# Designing a minibinder for a Prochlorococcus kinase

The target is 4-diphosphocytidyl-2-C-methyl-D-erythritol kinase from Prochlorococcus, an enzyme of isoprenoid precursor synthesis.

Target sequence: MVPSKANEDFLIANAHAKINLHLEVLGIRSDGFHELAMVMQSINLSDQLKMIKRVDNTINLKSNNKEISNGDDNLIIKAAKLLRNKVENQELGVDIELEKNIPIGAGLAGGSTDAAATLLGLNKLWKLNLKIDELENLSKEIGSDIPFCISGGRQICFGRGEILEKLKFDQIQLGLVLVKDPSIQVSTPVAYKKYKEQFGESYLEDDRDFEIKRNSIRSIDWSDQSLFDNRKEIQNDLQKSIRPMTPEVEKSLNLLSSLPDSRLVSMSGSGPSCFALFQNYDQANKVLKEHVNEFERAGLSAWACSMMSNGVELRNEFT

The starting binder is a helical protein of 65 residues: SEFEELMDELEYLYDNMDNFTPKDAMDALADIMKKFKESDLSPEQQQYFLEFYRFVLRIVLRRMR

Predicted complex (target, then binder):
């Protein structure tokens, strides 16, 4: 007997946060955005999306976080509508229940990864059979970080962040302690504005110069061992401008640097989240537990995380 | 471009916030939002503008308290 397709009318998607292992601002593009050279890494701090296929054409979103809009300005809703328009079928509907665990406005791409999970989840739930690279290309229309979040892992990201070059490694096993002051958010536009004010005279001006920098990034060893040993070519340019103006980021970076055996301490994206690398998850978790009172006294949320080799994960628990 | 002009208006308000009363800042934000709604920006440009707009709005709202 062939199982009914109605028995597979739901999915669970895990949407992983990202960190920036490297972020370099190259210059200003003709479209007004900044040209970037980045290395992004998926981590196991994740949102969960439960998706149930509807018989009507309603796209409905519920969330455990009241700060999240359920309307058309939400990337989840935009992603669902984008996909429905792409396949020219306005009769497709879904109920989405979001469990939000990734802090909002934290430099962790929480909204972008939820959109990525929506695209992958609905591609399967609605049986659209689009390829991963088609979804990555489509997602550029609604956010430059979304393409990375679909496939995840560790990737070099150029352009505005949407041009992906996947890195291949035998193992991705590093752990990290991630911290964020829950009282603040940093605006990505403000971060780039402040960087331009301080460093704009050093911007590269044309694509030939950009390509020279891109080739230098491609030539670097981005393996776990190189990251753990704190390579001197690794940086977050936005940290240079955000740190002096944001005491909470300064506090986070200083505390992480004081942890025993911490390596590569950096801000993620435009912040305010910061991280420190450790040999593995178990070491990161042990250090977090031993220092929990220090994080609490500093008013910081803290997580022990693993690096992931993949992006969005879909599962269908027991049909 | 329309995008650069809208961002410049938000930047001016942000950089000169101390020169505005909270009411005048709210009126400036309302005018900027009206121009945004009349604009023909890409979806990515819209998202970037809205993030900055909301950030500035939060600052103005704190000053009204």
């Amino acid at each position: 007997m062939v199982p009914s397709k109605a028995n597979e009318d739901f999915l669970i998607a895990n949407a992983h946060a990202k960190i920036n292992l490297h972020l370099e601002v190259l210059g200003i593009r003709s479209d007004g955005f900044h040209e970037l050279a980045m290395v992004m890494q998926s981590i196991n701090l994740s949102d969960q999306l439960k998706m149930i296929k509807r018989v009507d054409n309603t796209i409905n979103l519920k969330s455990n976080n009241k700060e999240i809009s359920n309307g058309d300005d939400n990337l989840i809703i935009k992603a669902a509508k984008l996909l429905r328009n792409k396949v020219e079928n306005q009769e497709l509907g879904v109920d989405i229940e979001l469990e939000k665990n990734i802090p909002i406005g934290a430099g962790l791409a929480g909204g972008s990864t939820d959109a990525a999970a929506t695209l992958l989840g609905l591609n399967k739930l609605w049986k659209l059979n689009l390829k991963i690279d088609e979804l990555e290309n489509l997602s550029k229309e609604i956010g430059s970080d979304i393409p990375f979040c679909i496939s995840g892992g560790r990737q070099i990201c150029f352009g505005r962040g949407e041009i992906l070059e996947k890195l291949k490694f035998d193992q991705i096993q590093l752990g990290l302690v991630l911290v964020k002051d829950p009282s603040i958010q940093v605006s990505t536009p403000v971060a780039y504005k402040k960087y331009k004010e301080q460093f704009g005279e050093s911007y590269l001006e044309d694509d030939r110069d950009f390509e020279i920098k891109r080739n230098s990034i491609r030539s670097i060893d981005w393996s776990d061992q190189s990251l753990f040993d704190n390579r001197k070519e690794i940086q977050n340019d936005l940290q240079k401008s955000i740190r002096p103006m944001t005491p909470e980021v300064e506090k986070s970076l200083n505390l992480l640097s004081s942890l025993p055996d911490s390596r590569l301490v950096s801000m993620s994206g435009s912040g305010p989240s910061c991280f420190a690398l450790f040999q593995n998850y178990d070491q990161a978790n042990k250090v977090l537990k031993e220092h929990v009172n220090e994080f609490e006294r500093a008013g910081l949320s803290a997580w022990a995380c693993s690096m992931m080799s993949n992006g969005v994960e879909l599962r269908n628990e027991f049909t | 471009s329309e995008f650069e002009e809208l961002m410049d208006e938000l930047e001016y308000l942000y950089d000169n916030m101390d020169n505005f009363t909270p009411k005048d800042a709210m009126d400036a934000l309302a005018d900027i939002m009206k121009k945004f709604k009349e604009s023909d920006l890409s979806p990515e440009q819209q998202q970037y503008f809205l993030e900055f707009y909301r950030f500035v709005l939060r600052i103005v709202l704190r000053r009204m308290r």

The site on the target includes the stretch from Ser30 to Phe33, a patch around Leu75, Lys78 and Ile142, the loop residues Ser144 and Arg160, and a segment running from Ser187 into a helix bearing Pro189, Val190 and Lys193. The binder faces it with its first and third helices.

All structures and outcomes here come from computation, and none has been measured. Each trial makes one mutation in the running best, initially the starting design.

## Trial 1: Tyr48His

Does Tyr48His tend to improve or spoil predicted binding? It tends to spoil it.

Tyr48, on the binder's third helix, packs against the target's Phe33 and Pro189. With histidine, the binder cannot be placed on the target with confidence, so there are no new contacts to read. A smaller, more polar ring probably makes a poorer partner for these nonpolar residues.

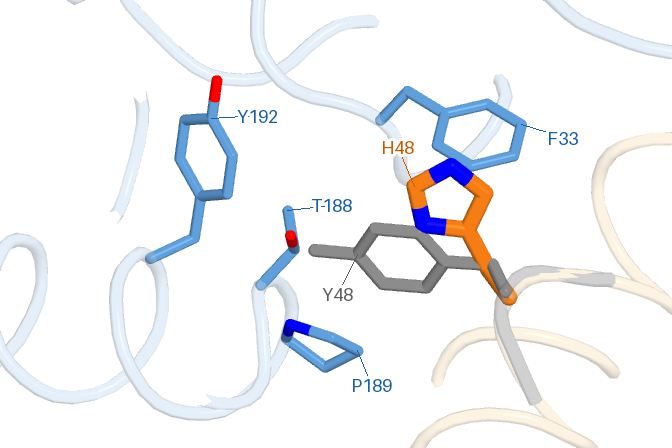
Tyr48His near the target's Phe33 and Pro189, with the old side chain gray, the new one orange and target residues blue. Here and below, any dashes link polar atoms that lie close in one sampled model; the description keeps to bonds found in a majority of the models.

## Trial 2: Glu51Asp

Is Glu51Asp likely to make the binder stickier? No, predicted binding is about unchanged.

Glu51, on the third helix, hydrogen-bonds to the backbone of the target's Thr188 and rests against Pro189. Aspartate, one carbon shorter, makes no lasting contact here. Since this costs little, the glutamate's contacts may be worth little in this design. The starting design remains the running best.

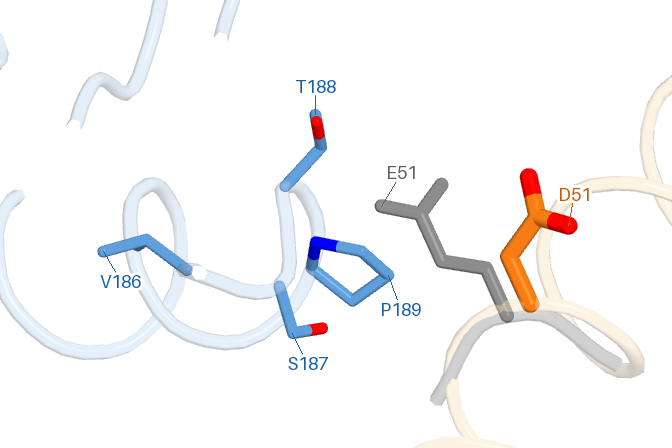
Glu51Asp beside the target's Ser187, Thr188 and Pro189.

## Trial 3: Tyr48Leu

Should Tyr48Leu be considered a gain-of-binding variant? No, it is predicted to lose binding.

Leucine keeps this binder position hydrophobic, yet once again no reliable bound arrangement emerges. Taken with histidine, this suggests that neither a ring nor a greasy side chain is enough by itself. Packing on the target's Phe33 and Pro189 may need tyrosine's reach and broad face. Tyr48 stays.

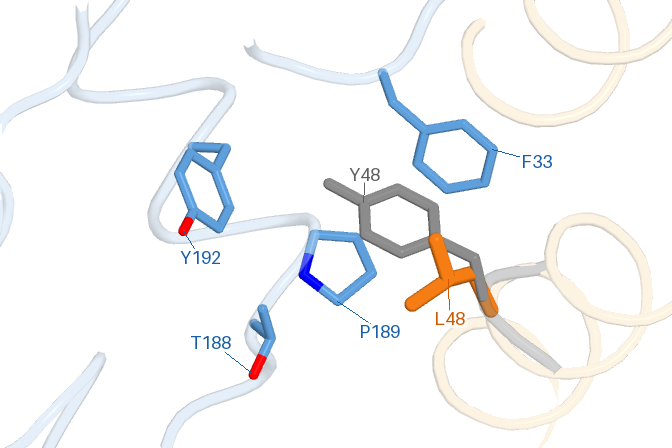
Tyr48Leu near the target's Phe33, Thr188, Pro189 and Tyr192.

## Trial 4: Glu4Ile

Relative to the running best, is Glu4Ile modelled as a tighter or a looser binder? Much tighter.

Glu4, near the start of the binder's first helix, only grazes the target's Gly32, whereas isoleucine packs against it. Glycine has no side chain, so a nonpolar group can lie close to its backbone. Removing a negative charge near the target's Asp31 might also help, although that is only an inference. Ile4 is carried forward.

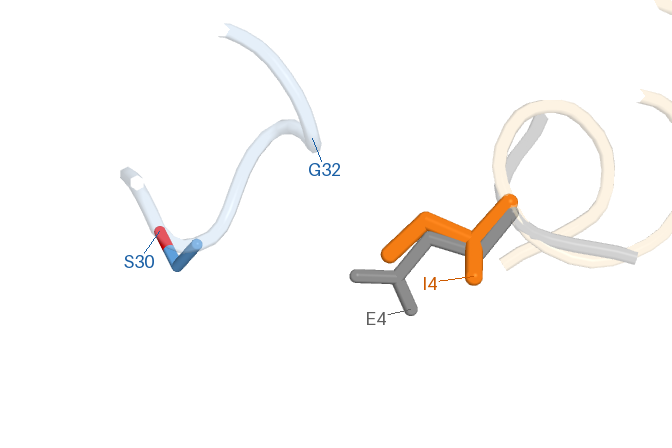
Glu4Ile beside the target's Ser30 and Gly32.

## Trial 5: Phe3Leu

If Phe3Leu is introduced, is binding predicted to drop? Yes, and by a large margin.

The binder's Phe3, next to the new isoleucine, packs on the target's Gly32 and Phe33. Leucine touches the same residues, so the contacts alone do not explain the loss. A flat aromatic ring plausibly covers the glycine backbone and the neighboring ring better than a branched chain does. Phe3 is retained.

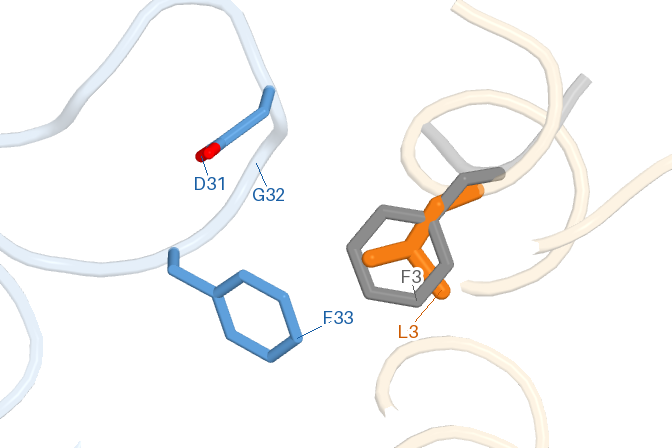
Phe3Leu with the target's Asp31, Gly32 and Phe33.

## Trial 6: Glu44Val

Would Glu44Val be expected to improve or spoil binding? It seems to do neither.

Glu44, early in the binder's third helix, packs on the target's Phe33, Gly143 and Ser144. It also hydrogen-bonds to the side chain and backbone of Ser144 and forms a salt bridge with Arg160. Valine gives up these polar links and packs on Phe33, Ile142 and Gly143, while the binder's Arg58 gains a hydrogen bond to the target's Gln185.

The gains may offset the losses, especially since charged groups pay a price for shedding water at an interface. The running best keeps Glu44.

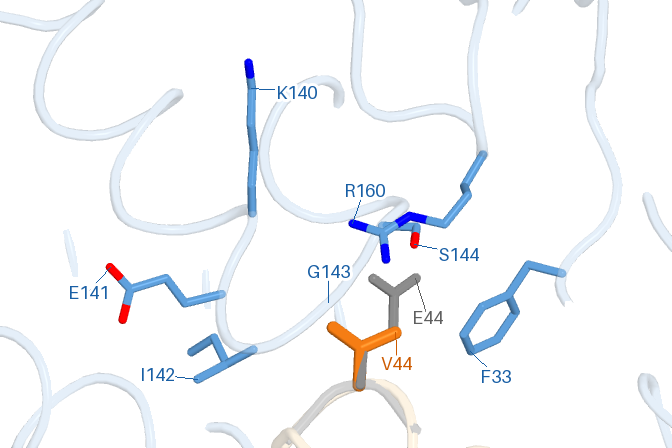
Glu44Val among the target's Phe33, Ile142, Gly143, Ser144 and Arg160.

## Trial 7: Pro43Phe

Is Pro43Phe likely to make the binder stickier? Yes, it is predicted to be stickier.

Pro43, at the start of the third helix, touches only the target's Ile142. Phenylalanine keeps that contact and extends to Leu75 and Lys78. Leucine, isoleucine and the hydrocarbon stem of lysine offer a nonpolar surface that suits a large ring. Covering it apparently outweighs a side effect, the loss of packing between the binder's Glu44 and the target's Phe33. Phe43 joins Ile4 in the running best.

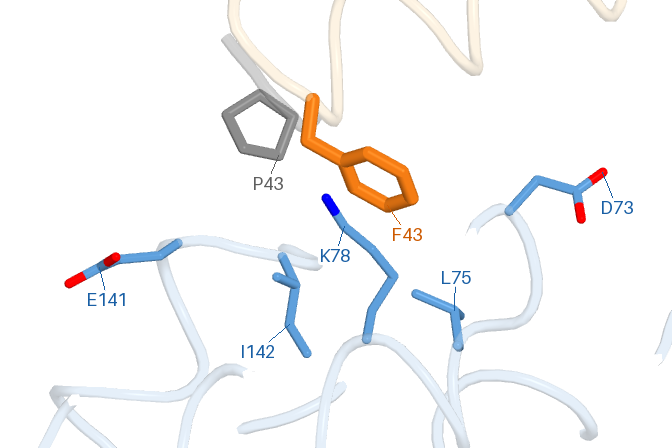
Pro43Phe near the target's Leu75, Lys78 and Ile142.

## Trial 8: Glu51Asp

With Ile4 and Phe43 in place, should Glu51Asp be considered a gain-of-binding variant? Yes, it gains predicted binding.

The binder's Glu51 now packs on the target's Ser187 and Pro189 and hydrogen-bonds to the Thr188 backbone. Aspartate preserves all of this and adds a hydrogen bond to Ser187.

In trial 2 the same mutation was neutral and made no stable contact. The intervening mutations may have settled the binder where the shorter side chain can reach its partners, though neither can be singled out. A mutation's value can depend on the rest of the design. Asp51 is carried forward.

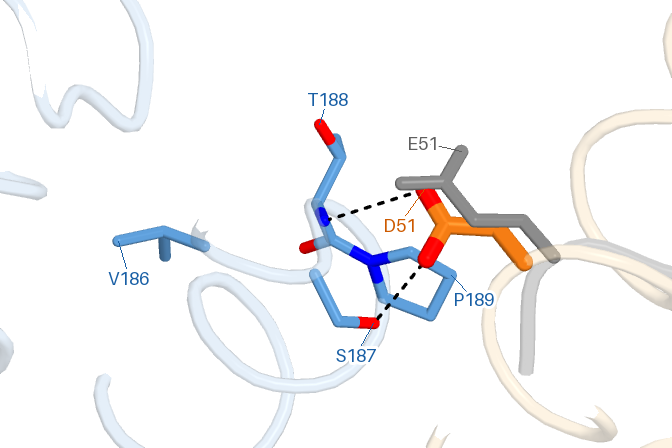
Glu51Asp with the target's Val186, Ser187, Thr188 and Pro189.

## Trial 9: Phe55Tyr

Is Phe55Tyr predicted to bind more tightly or more loosely than the running best? Neither, as the two are about level.

At this position on the third helix, both rings pack on the target's Ser187 and Val190. The added hydroxyl finds no hydrogen-bond partner on the target, and the binder's Asp51 loses its bond to the Thr188 backbone. The shared ring probably does the useful work. Phe55 stays.

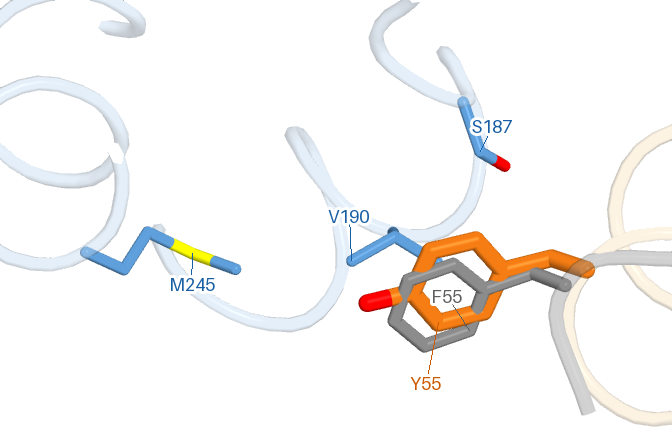
Phe55Tyr near the target's Ser187, Val190 and Met245.

## Trial 10: Glu38Ala

Assume Glu38Ala is introduced. Is binding predicted to drop? No, it is predicted to stay level.

Position 38 lies on the binder's second helix, where neither glutamate nor alanine has a persistent contact with the target. Both residues sit comfortably in helices, so there is little to gain or lose. The mutation is not kept.

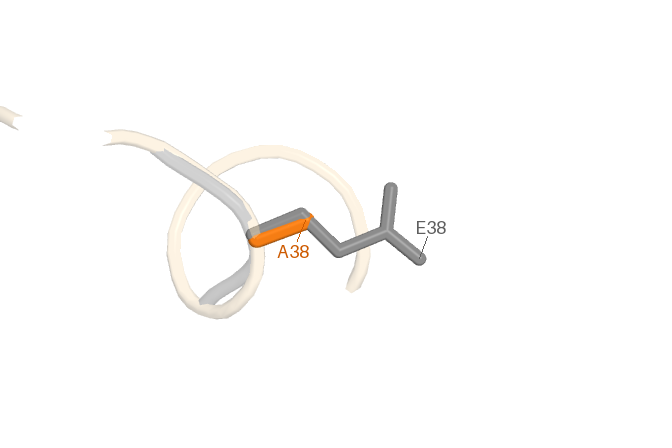
Glu38Ala, with no target residue close enough to be drawn.

## Trial 11: Phe3Leu

Now that the binder also carries Phe43 and Asp51, does Phe3Leu tend to improve or spoil predicted binding? It tends to spoil it.

Leucine again touches the target's Gly32 and Phe33, as phenylalanine does, but other contacts shift. The binder's Glu44 regains packing on Phe33, and its Gln45 hydrogen-bonds to the backbone of the target's Asp31. Meanwhile, the binder's Tyr14 leaves the target's Lys194, and Asp51 loses its bond to Thr188.

The penalty is smaller than in trial 5, but losing in both settings supports a preference for the aromatic ring. Phe3 stays.

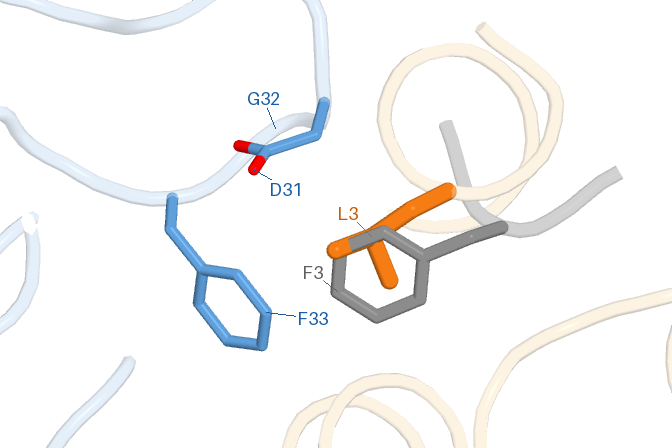
Phe3Leu beside the target's Gly32 and Phe33.

## Trial 12: Glu5Arg

Is Glu5Arg likely to make the binder stickier? No, binding is expected to be much the same.

Although it follows Phe3 and Ile4 on the first helix, position 5 does not engage the target with either side chain. A helix turns about 100 degrees per residue, so sequence neighbors can face different surroundings. That may be why even a charge reversal matters little. Glu5 is retained.

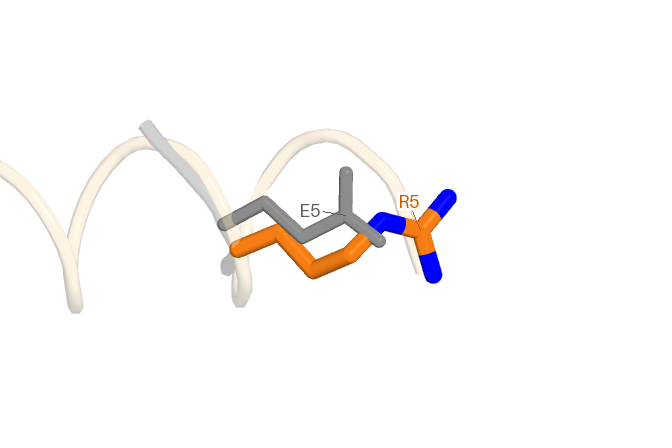
Glu5Arg, with no target residue near enough to show.

## Trial 13: Glu9Gln

Should Glu9Gln be considered a gain-of-binding variant? No, its predicted effect is neutral.

This mutation removes a charge from the first helix while keeping nearly the same shape. Neither residue makes a sustained target contact, so the charge presumably contributes little to the interface. The running best is unchanged.

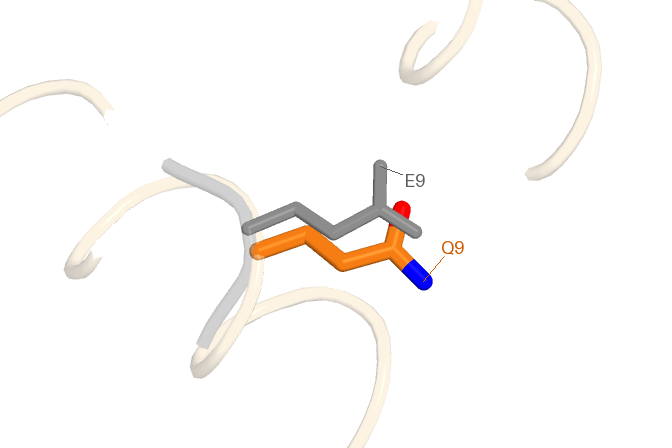
Glu9Gln, with no target residue within drawing range.

## Trial 14: Phe52Leu

Relative to the running best, is Phe52Leu a tighter or a looser binder? Neither, as its predicted affinity is about the same.

Phe52, on the third helix, packs on the target's Pro189 and Val190, while leucine reaches only Pro189. The salt bridge from the binder's Glu11 to the target's Lys193 also disappears, as does the bond from Asp51 to Thr188. The contacts do not explain why these losses cost so little. Leucine is tolerated here, unlike at positions 3 and 48, but brings no gain, so Phe52 stays.

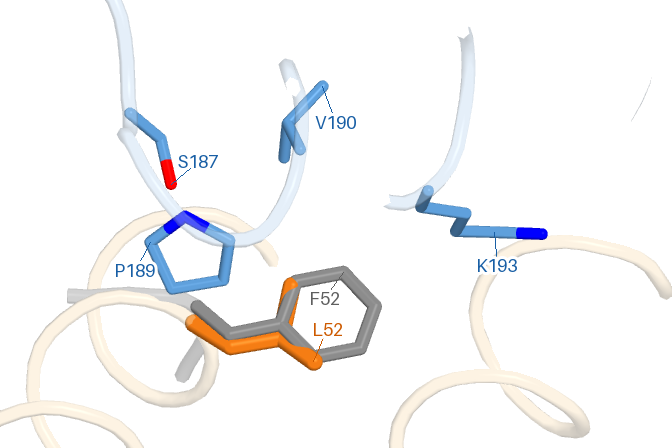
Phe52Leu near the target's Pro189, Val190 and Lys193.

## The best design

The best design comes from trial 8 and combines Glu4Ile, Pro43Phe and Glu51Asp. It is predicted to bind far better than the start, with a confidently modelled interface.

Final sequence: SEFIELMDELEYLYDNMDNFTPKDAMDALADIMKKFKESDLSFEQQQYFLDFYRFVLRIVLRRMR

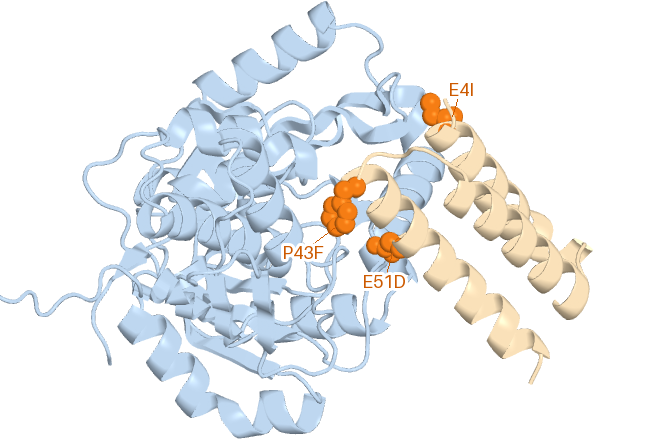
The whole final complex, with the target pale blue, the binder pale orange and the side chains that differ from the start as orange spheres.

## What this target wants from a binder

The predictions favor close nonpolar packing around the target's Gly32 and Phe33, supplied by an aromatic ring at binder position 3 and a hydrophobic residue such as isoleucine at 4. They favor tyrosine at 48, spanning Phe33 and Pro189, and a large nonpolar ring at 43, covering Leu75, Lys78 and Ile142. With those in place, a short acidic side chain at 51 suits Ser187 and the Thr188 backbone.

Other interface positions look more forgiving: 44 accepts glutamate or valine, 52 phenylalanine or leucine, and 55 phenylalanine or tyrosine. The binder's Glu11 and Asp15 form salt bridges with the target's Lys193, and Tyr14 packs on Lys193 and Lys194, but these positions were not varied.

The predictions argue against leucine at 3 and against histidine or leucine at 48, and they show no benefit from the changes tried away from the interface at 5, 9 and 38.